A phenylalanine, set in a loop between two helical stretches, marks the middle of a hydrophobic patch on the target, a protein of the polyketide cyclase / dehydrase and lipid transport family. Against it lies a minibinder of 65 residues. Every structure and every effect on binding described here is a computed prediction, presumably reasonable but never measured.

Target sequence: MPSLHFHVNSSMSPSEVMGVLTNFSPSRVEEWPSIDAEHFQVHERGDTWAEITEGNEKSWERARYEWDPATNEVTVTTHDSKPFGSGGWNFHMTPTDEGTRIDVELERHPSSLKARMLSPIIPFAGPVFRKAFKEPLHTT

Starting binder: HLSTEELKYRLKGADEDVKDMFKFFIEAAREEAEEEHEDEEEQEKAFEAAKEAIYDIFLAYLRAQ

Structure prediction before any mutation:
């Protein structure tokens, strides 16, 4: 089961990071360069959860976000994605003197032959995601 | 080298998703090498190591098609 764990450091506080990760208003498309309007839809949401589709033509996912403001954690259950199928994310925010350390875990459960054969690339995706997080999460 | 030429040949025949993924990971490897090292020789060494791994994965996939 391919997985990836890395961290990034943000200049924002843990609550500010939580706010960006869980902002499902239309402004999310403007905050995240990886999300375009044609691939962003909020299907349902509550106070501490959301069911959404997000991404772009080349990489998208349908997922459920769940978070607790008191725990500094965001859990994402990925029902399906292009290109690697189901899986999930976990974000854990730890305060630091300069802002927030964000520990990121990604997991995928590829089912198609193509996805299974190419999934060994997933451990190399850290730089891809660090780049994608830099602007929205103000990381270094 | 011959495996590099084989990859290029087979990749031309692959679908757009596979081509896009290959380009994306190669570019990401270059950017990581440049961010982690200031010295140009160390950048090239890191990039070549990552590139080799990416090539191996994609060539194995493309050969199985």
């Amino acid at each position: 089961m391919p997985s990836l764990h890395f961290h990034v450091n943000s200049s924002m506080s843990p609550s500010e990071v939580m706010g960006v990760l869980t902002n499902f208003s239309p402004s999310r498309v403007e905050e995240w360069p990886s999300i375009d309007a044609e691939h962003f839809q909020v299907h349902e949401r509550g106070d501490t959860w959301a069911e959404i589709t997000e991404g772009n033509e080349k990489s998208w996912e349908r997922a459920r976000y769940e978070w607790d403001p008191a725990t500094n954690e965001v859990t994402v259950t990925t029902h399906d994605s292009k290109p690697f199928g189901s899986g999930g994310w976990n974000f854990h925010m730890t305060p630091t003197d300069e802002g927030t350390r964000i520990d990121v875990e990604l997991e995928r459960h590829p089912s198609s032959l193509k996805a299974r054969m190419l999934s060994p690339i997933i451990p190399f995706a850290g730089p891809v995601f660090r780049k994608a997080f830099k602007e929205p999460l103000h990381t270094t | 080298h011959l495996s590099t030429e084989e990859l290029k040949y087979r990749l031309k025949g692959a679908d757009e998703d596979v081509k896009d993924m290959f380009k994306f990971f190669i570019e990401a490897a270059r950017e990581e090498a440049e961010e982690e090292h200031e010295d140009e020789e160390e950048q090239e060494k890191a990039f070549e190591a990552a590139k080799e791994a990416i090539y191996d994965i994609f060539l194995a996939y493309l050969r199985a098609q």

That phenylalanine is the target's F124, and its nonpolar neighbours include M117, L118, P120, I121, P127 and V128. The binder covers the patch chiefly with M21, F24 and F25 from helix 2 and with A53, I54, I57, F58, Y61 and A64 from helix 3. Around the rim, its D15, D17, D20 and E31 form salt bridges with target K114, K82, K58 and K131, respectively. Each round mutates the current lead, the best binder so far.

Relative to the starting design, D17G+M21L+I57A makes the predicted interaction far weaker. The binder can no longer be placed reliably, so only the old contacts offer clues. Glycine cannot keep the salt bridge to target K82, leucine reshapes the side chain that meets P83, F84 and L118, and alanine shortens the one covering L118, P120, I121 and F124. Any of these could contribute.

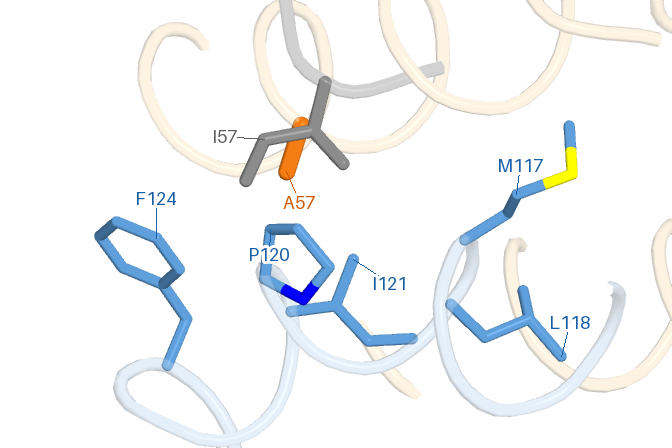
I57A beside target M117, L118, P120, I121 and F124, with the old side chain gray, the new one orange and target residues blue. Dashes in these pictures mark polar contacts in a single prediction; the discussion ignores those that don't recur across predictions.

In a word, the prediction for A64L is worse. Like alanine, the leucine at the end of helix 3 rests against target M117, and binder V18 even picks up a contact with target K114. The larger side chain finds no new partner, but the contacts do not explain the decline.

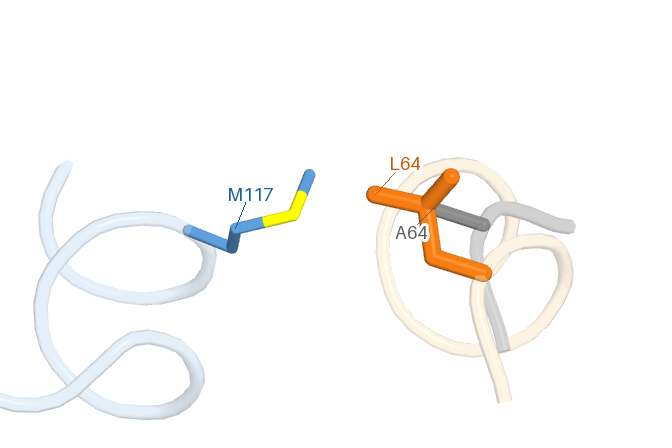
A64L next to target M117.

Given K23I+F25Q+I57A, the binder is expected to bind far worse. No dependable arrangement of the complex emerges. Binder K23 has no lasting contact to lose, whereas F25 and I57 converge from separate helices on target I121 and F124. Making one polar and the other small plausibly uncovers the middle of the patch, though the effects cannot be separated.

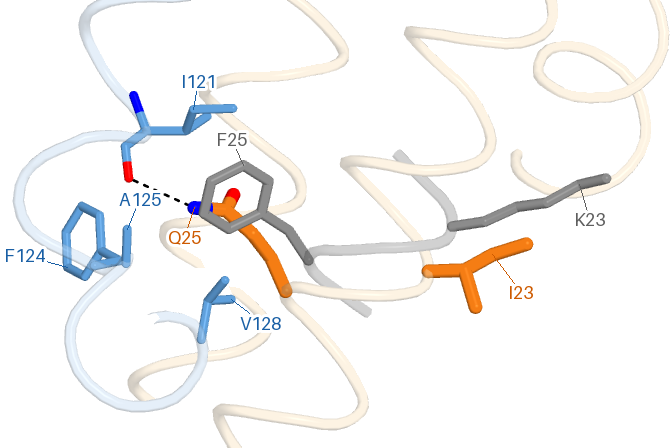
F25Q and K23I, with target I121, F124, A125 and V128.

F25D alone makes the modelled interaction far weaker than that of the current lead, and leaves the binder's position uncertain. The original ring spans target I121, F124, A125 and V128. Aspartate offers much less surface, and burying its charge would mean shedding water without gaining a countercharge, which probably accounts for the loss.

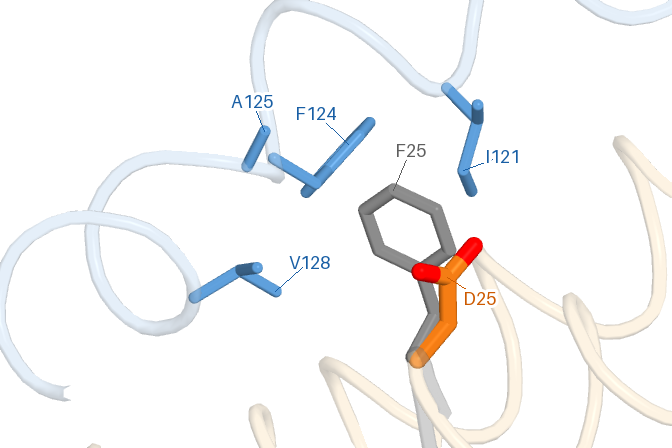
F25D laid onto the earlier design's pose, among target I121, F124, A125 and V128.

The computed verdict on I54K is much worse. Binder I54, on helix 3, lies against target I121, a pairing of branched hydrocarbons, and with lysine there the model finds no trustworthy docking. A positive charge seems as unwelcome by this patch as a negative one.

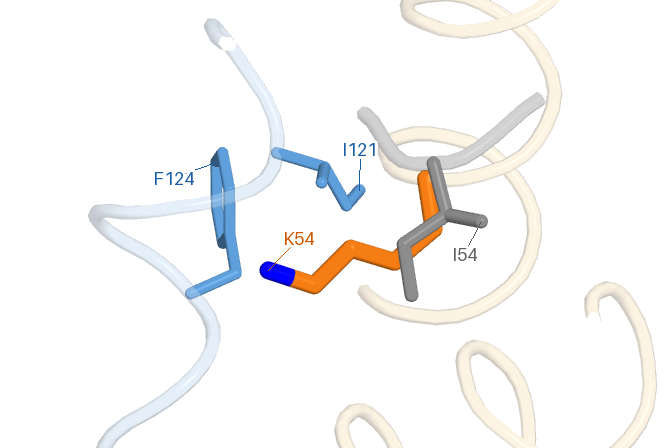
I54K superimposed on the earlier design's pose, near target I121 and F124.

With A53F, the binder is expected to hold the target much less well. Its alanine on helix 3 sits directly against target F124. A second aromatic ring might seem a natural partner, but the complex loses its defined geometry, perhaps because there is too little room for one.

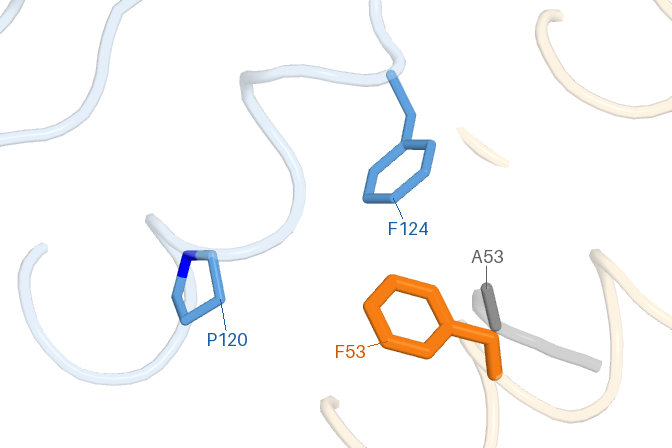
A53F alongside target P120 and F124.

Compared with the current lead, M21R+F25W+Y61L greatly weakens predicted binding, and no credible placement remains. Arginine brings charge to a position facing target P83, F84 and L118, tryptophan enlarges the central ring, and leucine replaces the tyrosine lying across target K114, M117 and L118. With all three changed together, none can be singled out.

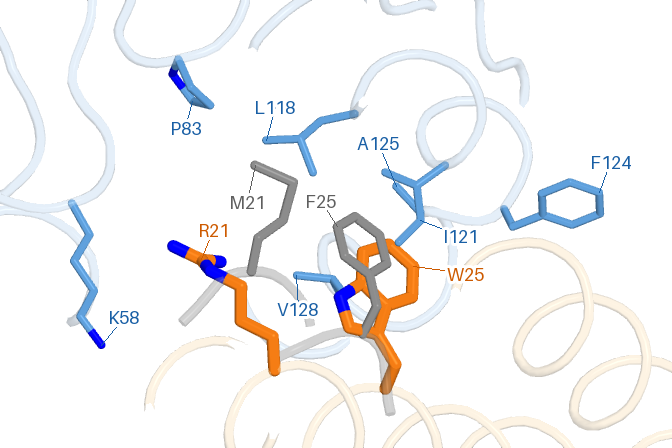
F25W and M21R, with target residues including P83, L118, I121, F124 and V128.

For D17K+E32D+A64S, the forecast comes down to far worse. The new contacts cannot be established. Lysine would face target K82 with a like charge where there is a salt bridge in the lead, aspartate shortens the reach toward P127, and serine puts a hydroxyl by M117. The charge reversal is a reasonable suspect, but it is not tested alone.

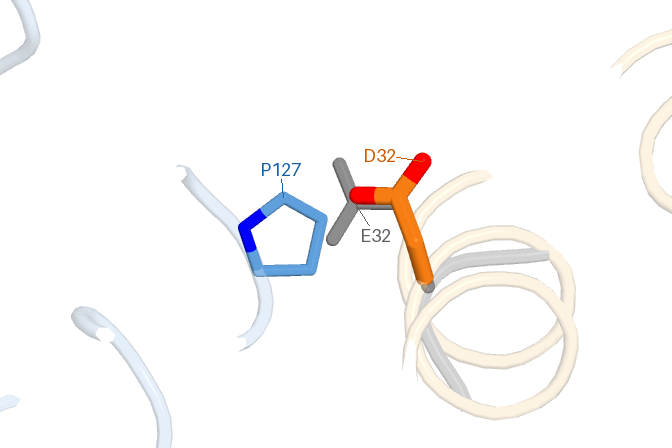
E32D overlaid on the earlier design's pose, beside target P127.

If the binder receives A29N, it is expected to bind better. Alanine at this helix 2 position makes no steady contact, while asparagine hydrogen-bonds to the backbone of target F124 and leans on P127. Even a hydrophobic loop has polar backbone groups, which a short amide seems suited to reach. Binder V18, A28 and I54 also gain contacts with target L118, P127 and F124, respectively, although M21 loses target P83. A29N is carried forward.

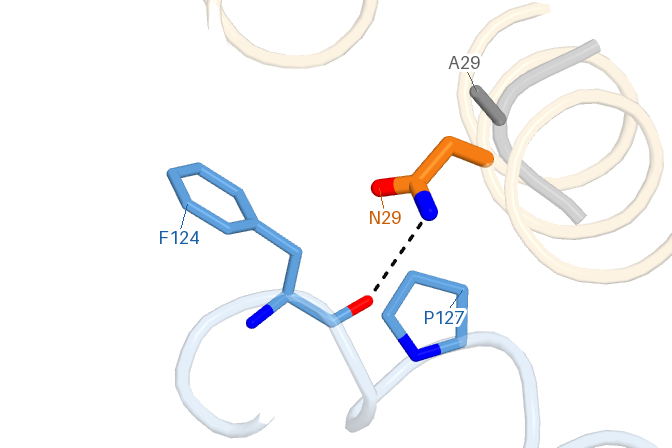
A29N with target F124 and P127.

Against this new lead, F22W+I57M+Y61I makes the computed interaction weaker. Binder F22 touches target L118 and I121 in the lead, but tryptophan keeps neither. Methionine retains the partners of I57, while isoleucine at 61 gives up target K114 and M117, keeps L118 and adds I121. Elsewhere, binder D17 switches its salt bridge from target K82 to K114, and N29 loses its hydrogen bond. The cost may be spread over several of these shifts.

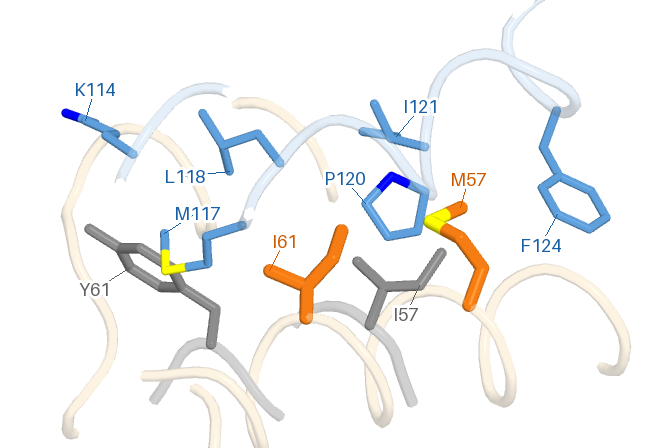
I57M and Y61I facing target K114, M117, L118, P120, I121 and F124.

The word for I57M by itself is neutral, as far as predicted binding goes. Flexible and nonpolar, methionine covers target P120, I121 and F124 as isoleucine does, though binder I54 slips away from I121. This suggests that the previous decline involves F22W, Y61I or both. The current lead keeps I57.

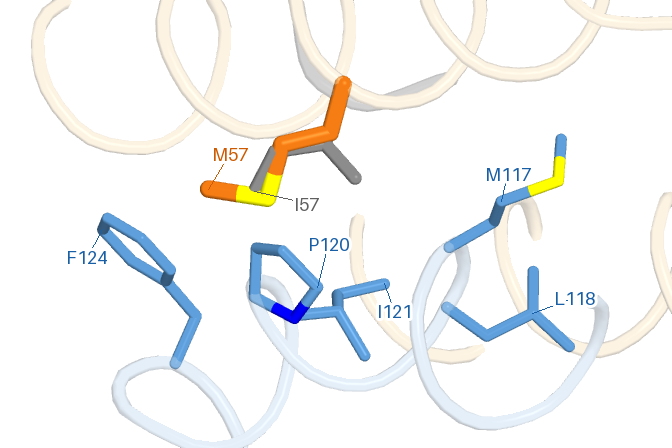
I57M against target M117, L118, P120, I121 and F124.

A binder carrying Y55E is predicted to bind better. Neither residue at this helix 3 position has a steady target partner. Binder M21 regains target P83 and V18 loses L118, an exchange that hardly explains the gain. Extra negative charge may suit a site ringed with lysines, or the helices may settle differently. Y55E joins A29N in the current lead.

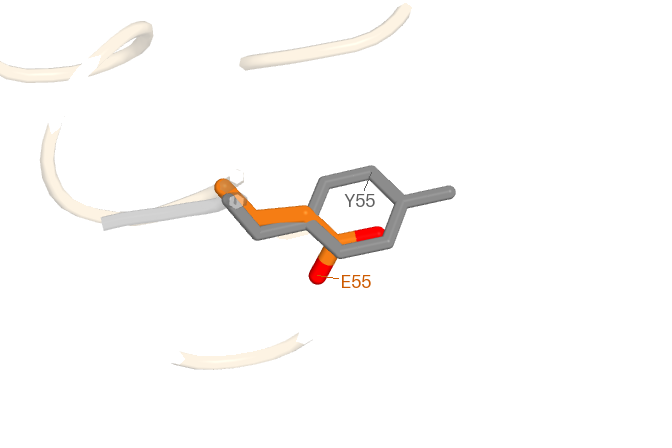
Y55E, with no target residue near enough to be drawn.

Relative to that design, H1S+F24L+A53P strengthens the predicted interaction. Position 1 stays clear of the target. Leucine at 24 settles against target V128, which the phenylalanine by now only grazes, and the compact proline keeps alanine's contact with F124. Binder E31 draws closer to target K131. The gain comes despite the loss of N29's hydrogen bond and of the contacts from M21 to target L118 and from I54 to F124. No single mutation can take the credit, and all three are kept.

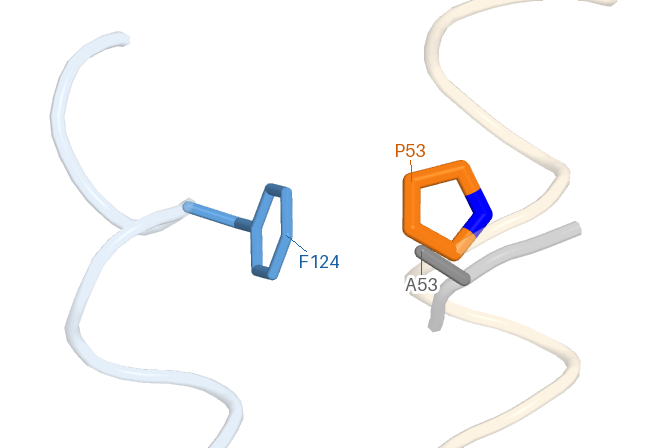
A53P next to target F124.

Summed up briefly, the outlook for E35W+A60V+Y61G is far worse predicted binding. Tryptophan forfeits the salt bridge from binder E35 to target K134 and finds nothing in return. Valine at 60 only brushes target M117, as alanine does. Glycine at 61 leaves just a faint touch on M117 and L118, loses K114, and may also loosen helix 3. Both the missing charge and the missing ring are plausible causes.

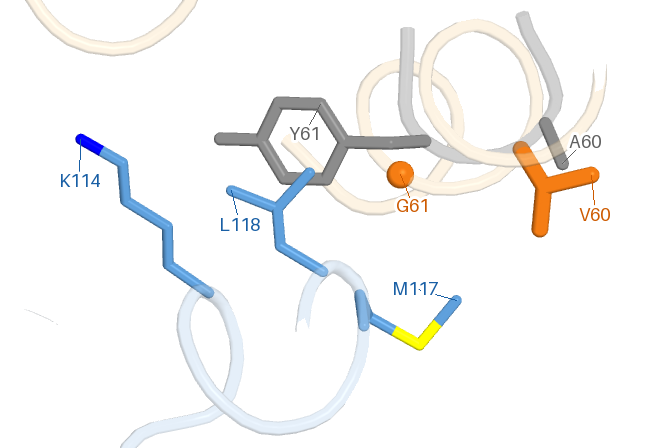
Y61G and A60V opposite target K114, M117 and L118.

Given V18Y, the binder is expected to bind much worse. The valine on helix 2 only skims target K114 and L118. Tyrosine makes fuller contact with L118, and binder I54 regains target F124, but M21 comes away from target P83 and F84. The bulky ring apparently wins its place at a neighbour's expense.

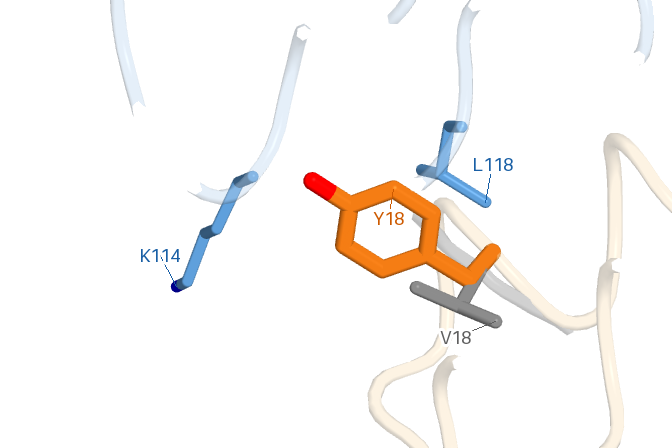
V18Y near target K114 and L118.

L24R leaves the modelled interaction about as strong as in the current lead. Arginine makes only glancing contact with target V128, where leucine sits snugly. The position probably lies at the rim, where a long side chain can keep its charge in water. The lead retains L24.

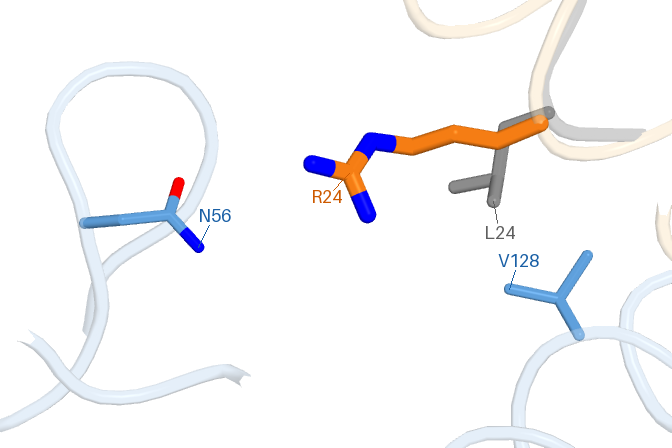
L24R with target N56 and V128.

The short answer for V18G is far worse, by prediction. Valine's light contacts with target K114 and L118 vanish, while binder M21 gains L118. Such small changes do not account for so large a drop. Glycine may destabilize helix 2 or leave a gap that valine fills.

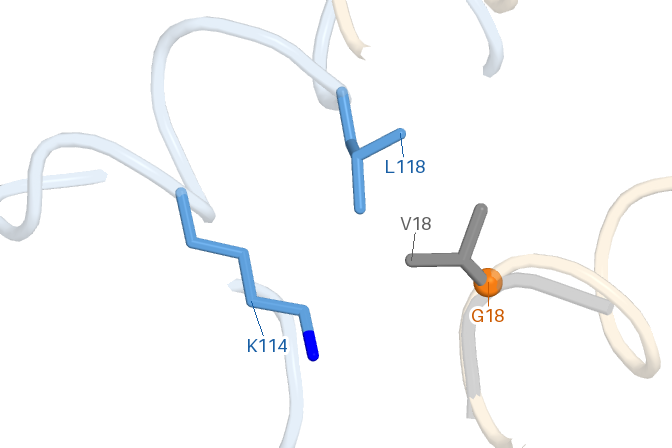
V18G beside target K114 and L118.

With V18Q+M21V+L24M, the binder is predicted to attach far less well. Glutamine at 18 has no steady partner, valine at 21 trades target P83 and F84 for K58, and methionine at 24 stays on V128. Binder N29 recovers its hydrogen bond, but D15 loses its salt bridge to target K114, binder F58 leaves target L118, and binder D17 approaches the like charge of target E57. The interface seems to shift broadly, for reasons that cannot be assigned to one mutation.

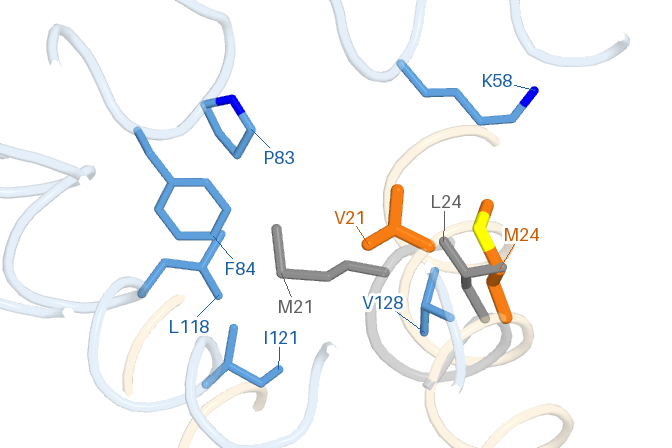
M21V and L24M, with target K58, P83, F84, L118, I121 and V128.

The best design overall carries H1S+F24L+A29N+A53P+Y55E and is predicted, with a confidently modelled interface, to bind far better than the start.

Final binder: SLSTEELKYRLKGADEDVKDMFKLFIEANREEAEEEHEDEEEQEKAFEAAKEPIEDIFLAYLRAQ

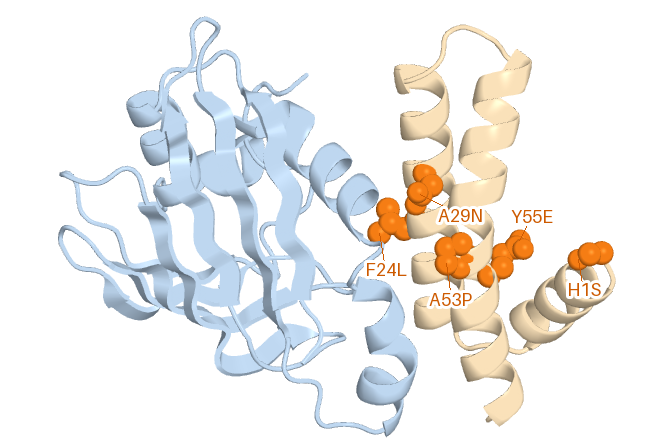
The whole final complex, with the target pale blue, the binder pale orange and side chains that differ from the start as orange spheres.

The predictions favor a binder that lays an uncharged surface over target L118, I121, F124 and V128. Its core is F25, I54, I57 and F58, with methionine an acceptable substitute at 57. On the flanks, binder M21 reaches target P83 and F84, and Y61 covers target K114, M117 and L118. Both seem worth keeping, although they are changed only alongside other mutations. Size appears to matter as much as hydrophobicity: position 53 takes a compact alanine or proline, and position 18 does best with valine. Position 24 is more forgiving.

Around this core, the predictions favor asparagine at 29 beside target P127, although its hydrogen bond does not persist, and glutamate at 55, away from direct contact. The preferred rim is acidic, with binder D15, D17, D20, E31, E32 and E35 meeting target K114, K82, K58, K131, R130 and K134, respectively. The changes to avoid are charge at 25 or 54, a large ring at 18 or 53, glycine at 18 and leucine at 64, and, less certainly, removal or reversal of the rim's negative charges.